The binder covers a mostly helical patch of a Mycobacteriaceae ester cyclase, where nonpolar side chains lie among polar and charged ones, with loops at the edge. All structures and outcomes here are model predictions, not experimental results.

Target: MVSDIERLRSLYLDYLVACNDHDFERMTTFYAPIISINDTPTDARTVTAQFAPLVAAFPDWRWTVRNMIIDATHISLNFSVTGTHRGVFEGIEPTGRDVTISEFTIYRVEGNRFTHVWDLADFASLREQIG

Starting design, a 94-residue minibinder: NFSNMSVEEMEEVLEELVKYAEEKGDPELVKTIKQVLWSLYFLAEKLEALKEMKKKGKSSKEIEALKKQIKALLEQVNEGLESAIEEIEEEEEQ

The two are predicted to dock like this:
Amino acid sequence: MVSDIERLRSLYLDYLVACNDHDFERMTTFYAPIISINDTPTDARTVTAQFAPLVAAFPDWRWTVRNMIIDATHISLNFSVTGTHRGVFEGIEPTGRDVTISEFTIYRVEGNRFTHVWDLADFASLREQIG
Amino acid sequence: NFSNMSVEEMEEVLEELVKYAEEKGDPELVKTIKQVLWSLYFLAEKLEALKEMKKKGKSSKEIEALKKQIKALLEQVNEGLESAIEEIEEEEEQ
């Protein structure tokens, strides 16, 4: 018998594989068609598409779980996120630098889909590390 | 030179390049081309957002900030498309 917590853990780990594979089509299948991102309703395709220029600039961009806390309806994560600056990012030419930033996020799940994400990634630190 | 292509034309080219890479069984090339295609989807979203900002009379500062994002995305997409075609041409020469 699989608990709600075990189901949500499995769901999220499958999603994380898609994220670390940079498999945009598969990532998109985990979102509700309209998903709330930091309280803004957003089309699922747009949520996924925003990562494309990031991984183009950092082709090895990778999320590694530091902490994961799950209840019946929510998944909370703290990530170590790493990459190497190999492409143009926000107008900054590639520097070849390795970067590490923190990211905190909370997902609300309904059925087998994410309906809400509250996310904070330390892009200020990213810009300092490549700037 | 791809600087004169519309978003729709770029999308068509990138979709054909994905099919080509899939048929060759080159998963790294597929991944690279898909990164460009999805960046183009994001660029298209930003172009629509710019139209809406101008329509709603948003400030010059907000419009200029979005224009800078769009310019950076377009440069990234163009570079990615050029690189993908060069890789395919090198493979064809082998």

The binder's second and third helices face target residues D21 to T28, R45 to A57, and a loop around V88. Each variant makes substitutions in the best design so far and is compared with it.

## Variant 1

Is binding to the target preserved in the K31F variant?

Result: No, predicted binding is greatly reduced. Binder K31, on helix 2, only grazes target D21, yet with phenylalanine the complex cannot be modelled reliably. The positive charge near that aspartate may matter.

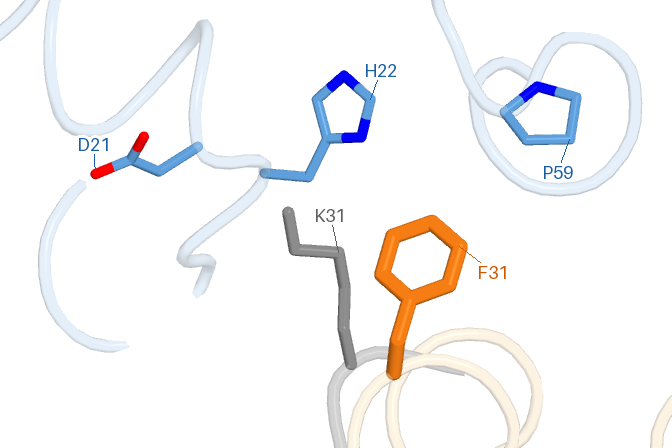
K31F laid onto the earlier pose near target D21, H22 and P59, with the old side chain gray, the new one orange and target residues blue. Each close-up shows one of several predicted models, with close polar atoms joined by dashes; a bond that most other predictions lack is treated as absent in the text.

## Variant 2

What effect does K31L have on binding?

Result: Strongly unfavourable: predicted binding suffers badly. Leucine also leaves the binder's placement uncertain. It is smaller than phenylalanine, so the shared problem is more plausibly a nonpolar group replacing lysine beside target D21.

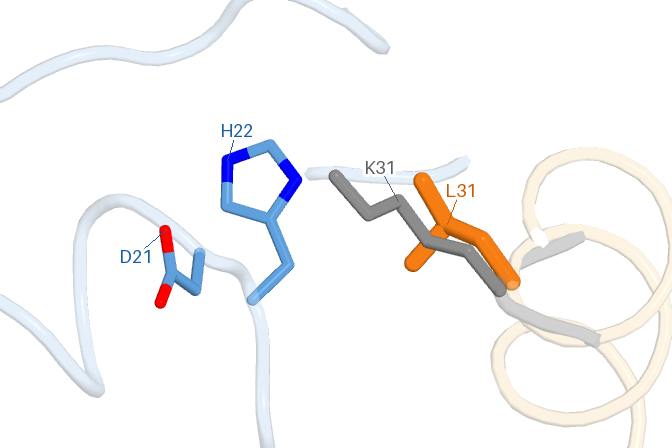
K31L laid onto the earlier pose, with target D21 and H22.

## Variant 3

Would Q35T be a gain or a loss for binding?

Result: A large predicted gain, and this becomes the best design so far. On helix 2, glutamine lies against target F24 and V55; threonine keeps both and adds A56. A compact, branched side chain probably fits this nonpolar patch better. The gain comes even though binder E75 now sits near the like-charged target E93.

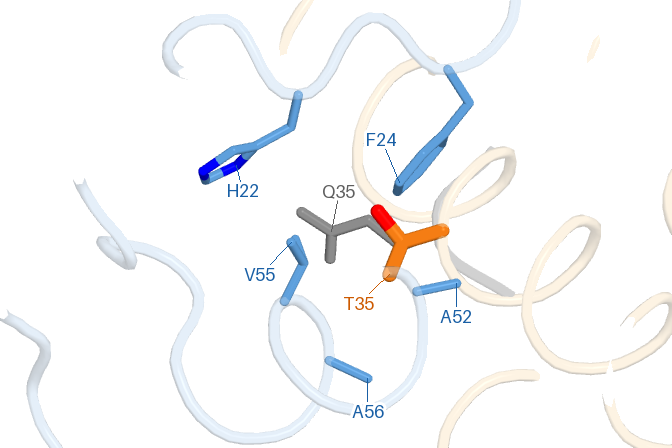
Q35T among target H22, F24, A52, V55 and A56.

## Variant 4

Is Q76M harmful or helpful?

Result: Harmful, the prediction suggests. Binder Q76, on helix 3, hydrogen-bonds to the backbone of target P53 and V88 while resting on P53 and A56. Methionine keeps the packing but lacks the amide for those bonds, which likely explains the loss.

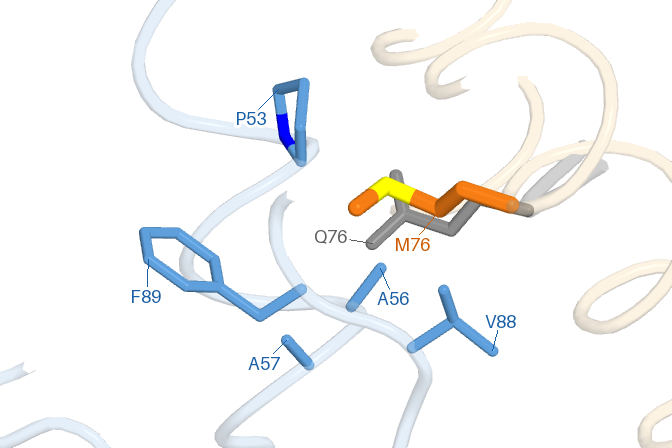
Q76M with target P53, A56, A57, V88 and F89.

## Variant 5

Does the E45N variant preserve binding?

Result: Yes, predicted binding is essentially preserved. On helix 2, glutamate leans on target T46, whereas asparagine hydrogen-bonds to it. The new bond brings no clear advantage, so E45 stays.

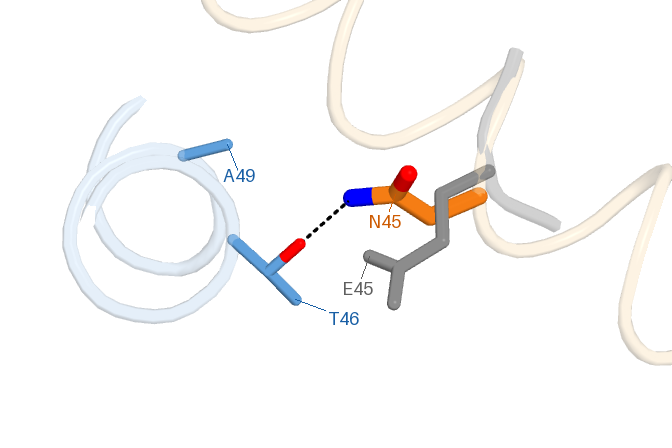
E45N beside target T46 and A49.

## Variant 6

How does E93R affect binding?

Result: Neutral: predicted binding is about the same. Binder position 93, at the end of helix 3, makes no lasting target contact with either charge. The substitution is not kept.

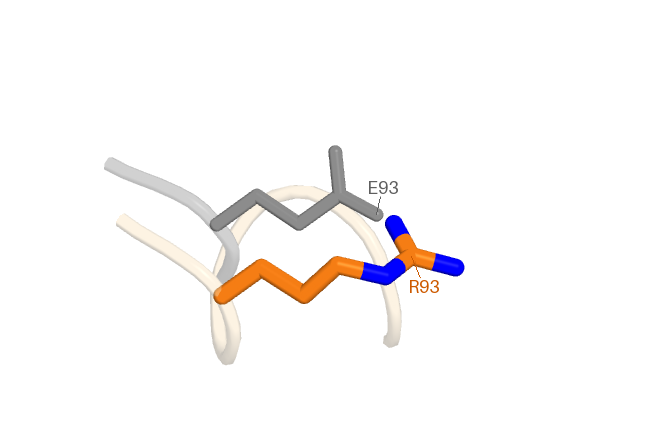
E93R, with no target residue near enough to draw.

## Variant 7

Would K34N/Q76M be a gain or a loss?

Result: A large predicted loss. Binder K34, on helix 2, forms a salt bridge with target E25, while asparagine merely brushes F24. M76 lacks the backbone hydrogen bonds and touches only target A56, and binder E45 leaves target T46. Easing the repulsion between binder E75 and target E93 does not compensate. Q76M alone costs less, which suggests that the salt bridge matters too.

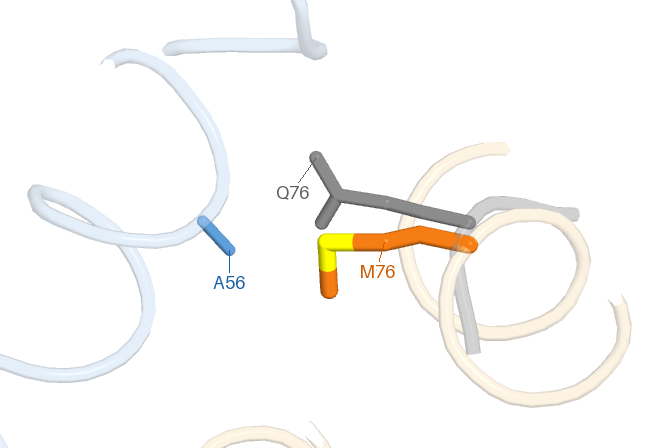
Q76M near target A56, with the old binder laid onto the new pose.

## Variant 8

Is K31E/S39E harmful or helpful?

Result: Very harmful, by prediction. No dependable binding arrangement emerges. Binder position 31 turns acidic near target D21, and the small S39 on helix 2, which skims target A52, P53 and A56, becomes larger and charged. Either change could be responsible.

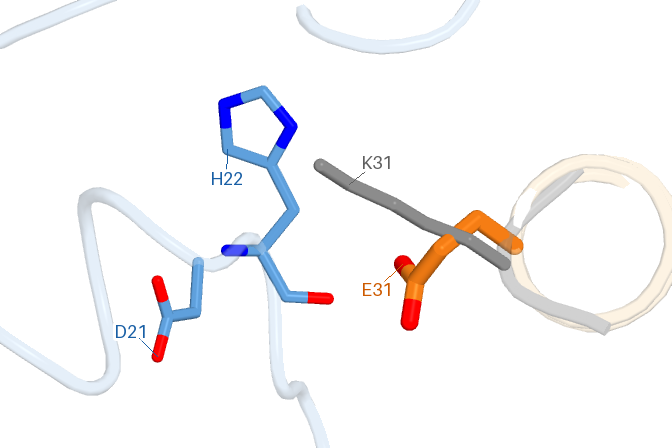
K31E laid onto the earlier pose, with target D21 and H22.

## Variant 9

Is binding preserved in the T35V/S39D variant?

Result: No, predicted binding falls sharply. Binder T35 and S39 face the nonpolar surface spanning target F24 and A52 to A56, and the variant's position there becomes uncertain. Burying an aspartate could be costly, but this pair alone cannot separate the substitutions.

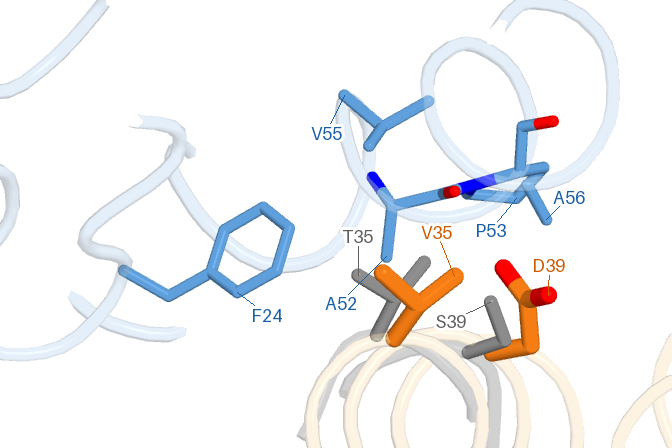
T35V/S39D laid onto the earlier pose, with target F24, A52, P53, V55 and A56.

## Variant 10

What is the effect of T35V alone?

Result: Neutral: predicted binding hardly changes, and T35 stays. Valine meets target F24, V55 and A56 just as threonine does, and binder E75 is no longer close to target E93. Shape seems to count more than the hydroxyl at position 35, which points to S39D as the likely problem in the previous variant.

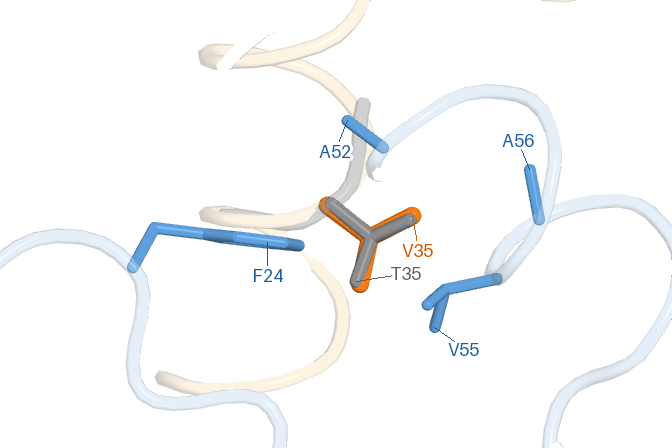
T35V among target F24, A52, V55 and A56.

## Variant 11

Would Y20F/E79K be a gain or a loss?

Result: Neither one, as modelled, and the pair is not kept. Binder position 20, on helix 1, has no persistent target contact before or after. On helix 3, E79 grazes target V88; lysine also approaches target E93, perhaps too loosely for the opposite charges to help.

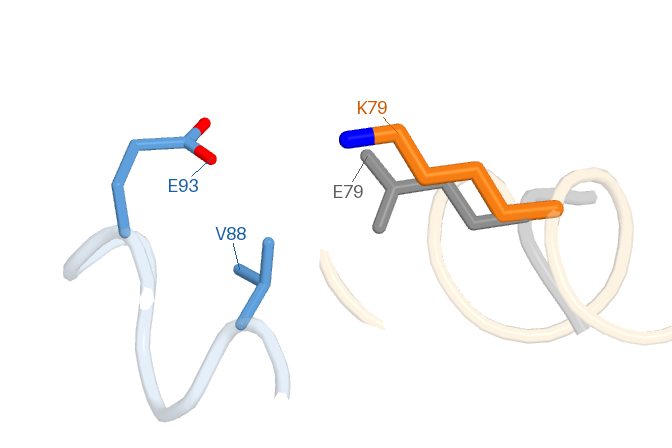
E79K near target V88 and E93.

## Variant 12

Is F42Y/K46R harmful or helpful?

Result: Helpful, the prediction suggests, and this becomes the best design so far. Both positions lie on helix 2. Tyrosine covers target A49, Q50 and P53 as phenylalanine does, and neither residue at binder position 46 holds a target contact. Binder E75 no longer sits near target E93, but that also happens with T35V without benefit. The contacts leave the gain unexplained, and neither substitution can be credited alone.

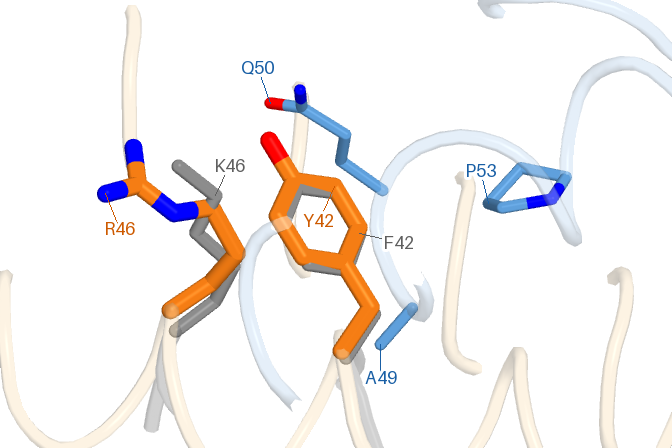
F42Y/K46R with target A49, Q50 and P53.

## Variant 13

Does the S39A/L47T variant preserve binding?

Result: Yes, predicted binding is essentially preserved, and the pair is not adopted. Binder S39 now rests on target P53, and alanine touches A52 instead. Binder position 47, on helix 2, has no steady target partner either way. Small, uncharged residues appear to suit position 39.

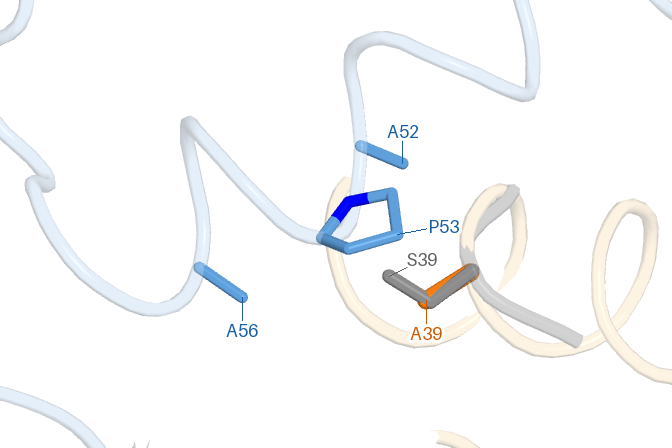
S39A beside target A52, P53 and A56.

## Variant 14

How does W38Y affect binding?

Result: Unfavourable: predicted binding suffers. Binder W38, in the middle of helix 2, lies against target F24, E25, R45, T48 and A49. Tyrosine reaches the same residues, but its smaller ring probably fills the space less completely.

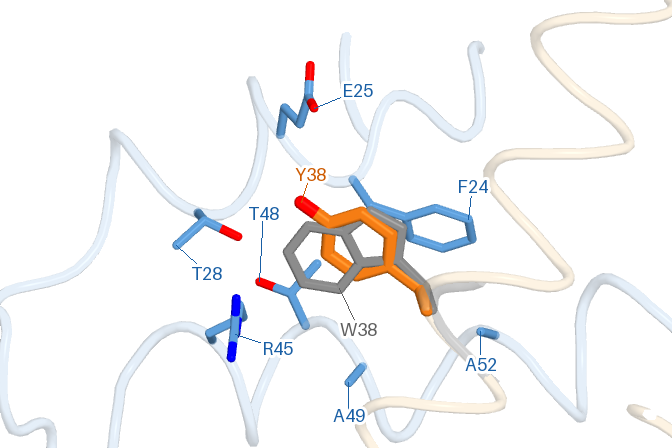
W38Y among target F24, E25, T28, R45, T48, A49 and A52.

## Variant 15

Would E45Q/L73Y be a gain or a loss?

Result: A large predicted loss. Binder position 45 still touches target T46, and position 73, on helix 3, still touches target P53, so the contacts do not explain it. The earlier tolerance of E45N casts suspicion on the bulkier tyrosine, though L73Y is not tested alone.

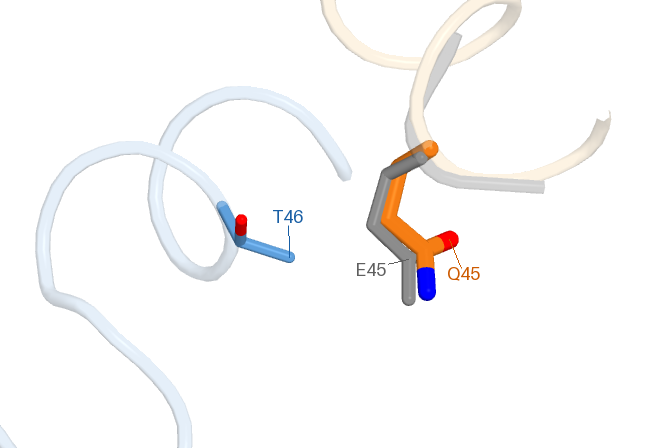
E45Q beside target T46.

## Variant 16

Is W38N harmful or helpful?

Result: Harmful, according to the model. Asparagine retains only target F24, giving up tryptophan's contacts with E25, R45, T48 and A49. Binder T35 picks up target A52 without making up the difference. As with tyrosine, lost side-chain surface is the likely cause.

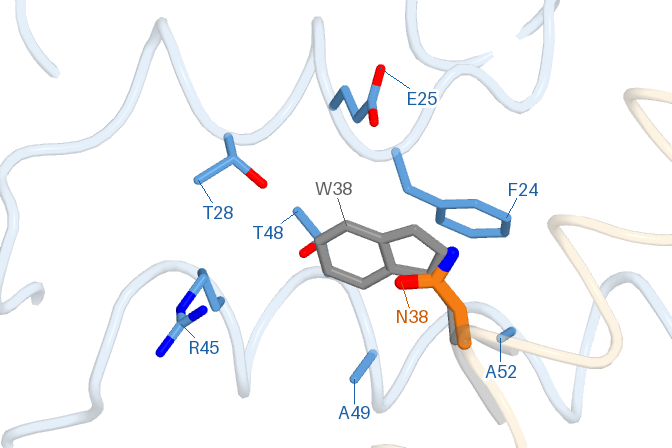
W38N among target F24, E25, T28, R45, T48, A49 and A52.

## Variant 17

Is binding preserved in the Y41E/Y42F variant?

Result: No, predicted binding is greatly reduced. Binder Y41, on helix 2, lightly touches target R45 and A49, while Y42 covers A49, Q50 and P53. With both replaced, the model cannot place the binder with confidence. Earlier designs accommodate F42, so Y41E is the likelier cause, despite offering an acid to target R45.

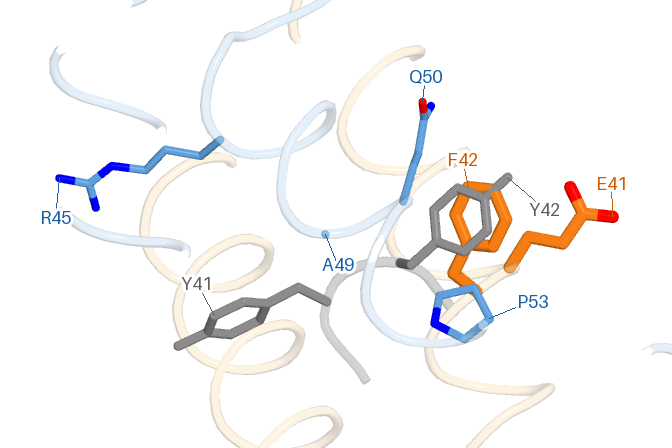
Y41E/Y42F with target R45, A49, Q50 and P53.

## What this target wants from a binder

The best design overall is variant 12, carrying Q35T/F42Y/K46R. Its interface is modelled confidently, and its predicted binding is far better than the starting design's.

Final sequence: NFSNMSVEEMEEVLEELVKYAEEKGDPELVKTIKTVLWSLYYLAERLEALKEMKKKGKSSKEIEALKKQIKALLEQVNEGLESAIEEIEEEEEQ

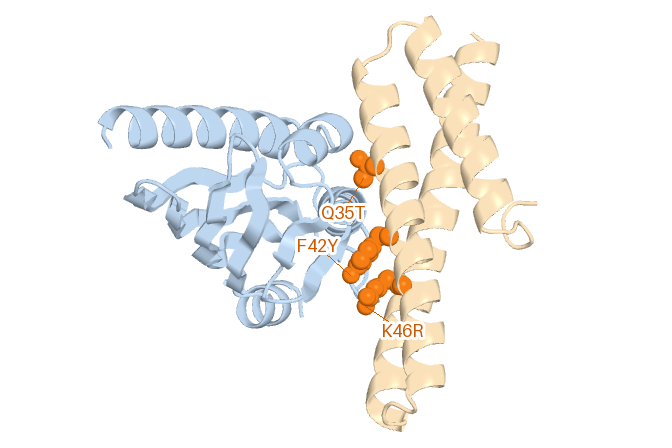
The whole final complex, with the target pale blue, the binder pale orange and side chains that differ from the start as orange spheres.

The predictions favor a nonpolar centre built on binder helix 2. That means tryptophan at 38 between target F24 and A49, compact threonine or valine at 35 against target F24, V55 and A56, and small serine or alanine at 39. An aromatic ring at 42 covers target A49, Q50 and P53, with tyrosine favored when paired with binder R46.

Around that centre, they favor lysine at 31 near target D21 and H22, lysine at 34 for the salt bridge to target E25, and glutamine at 76 for hydrogen bonds to the target backbone. Binder position 45 accepts glutamate or asparagine.

The predictions argue against nonpolar residues at binder position 31, shrinking W38, and losing the amide at 76. On the weaker evidence of paired substitutions, they also discourage removing K34, acids at 31, 39 or 41, and a bulky ring in place of L73.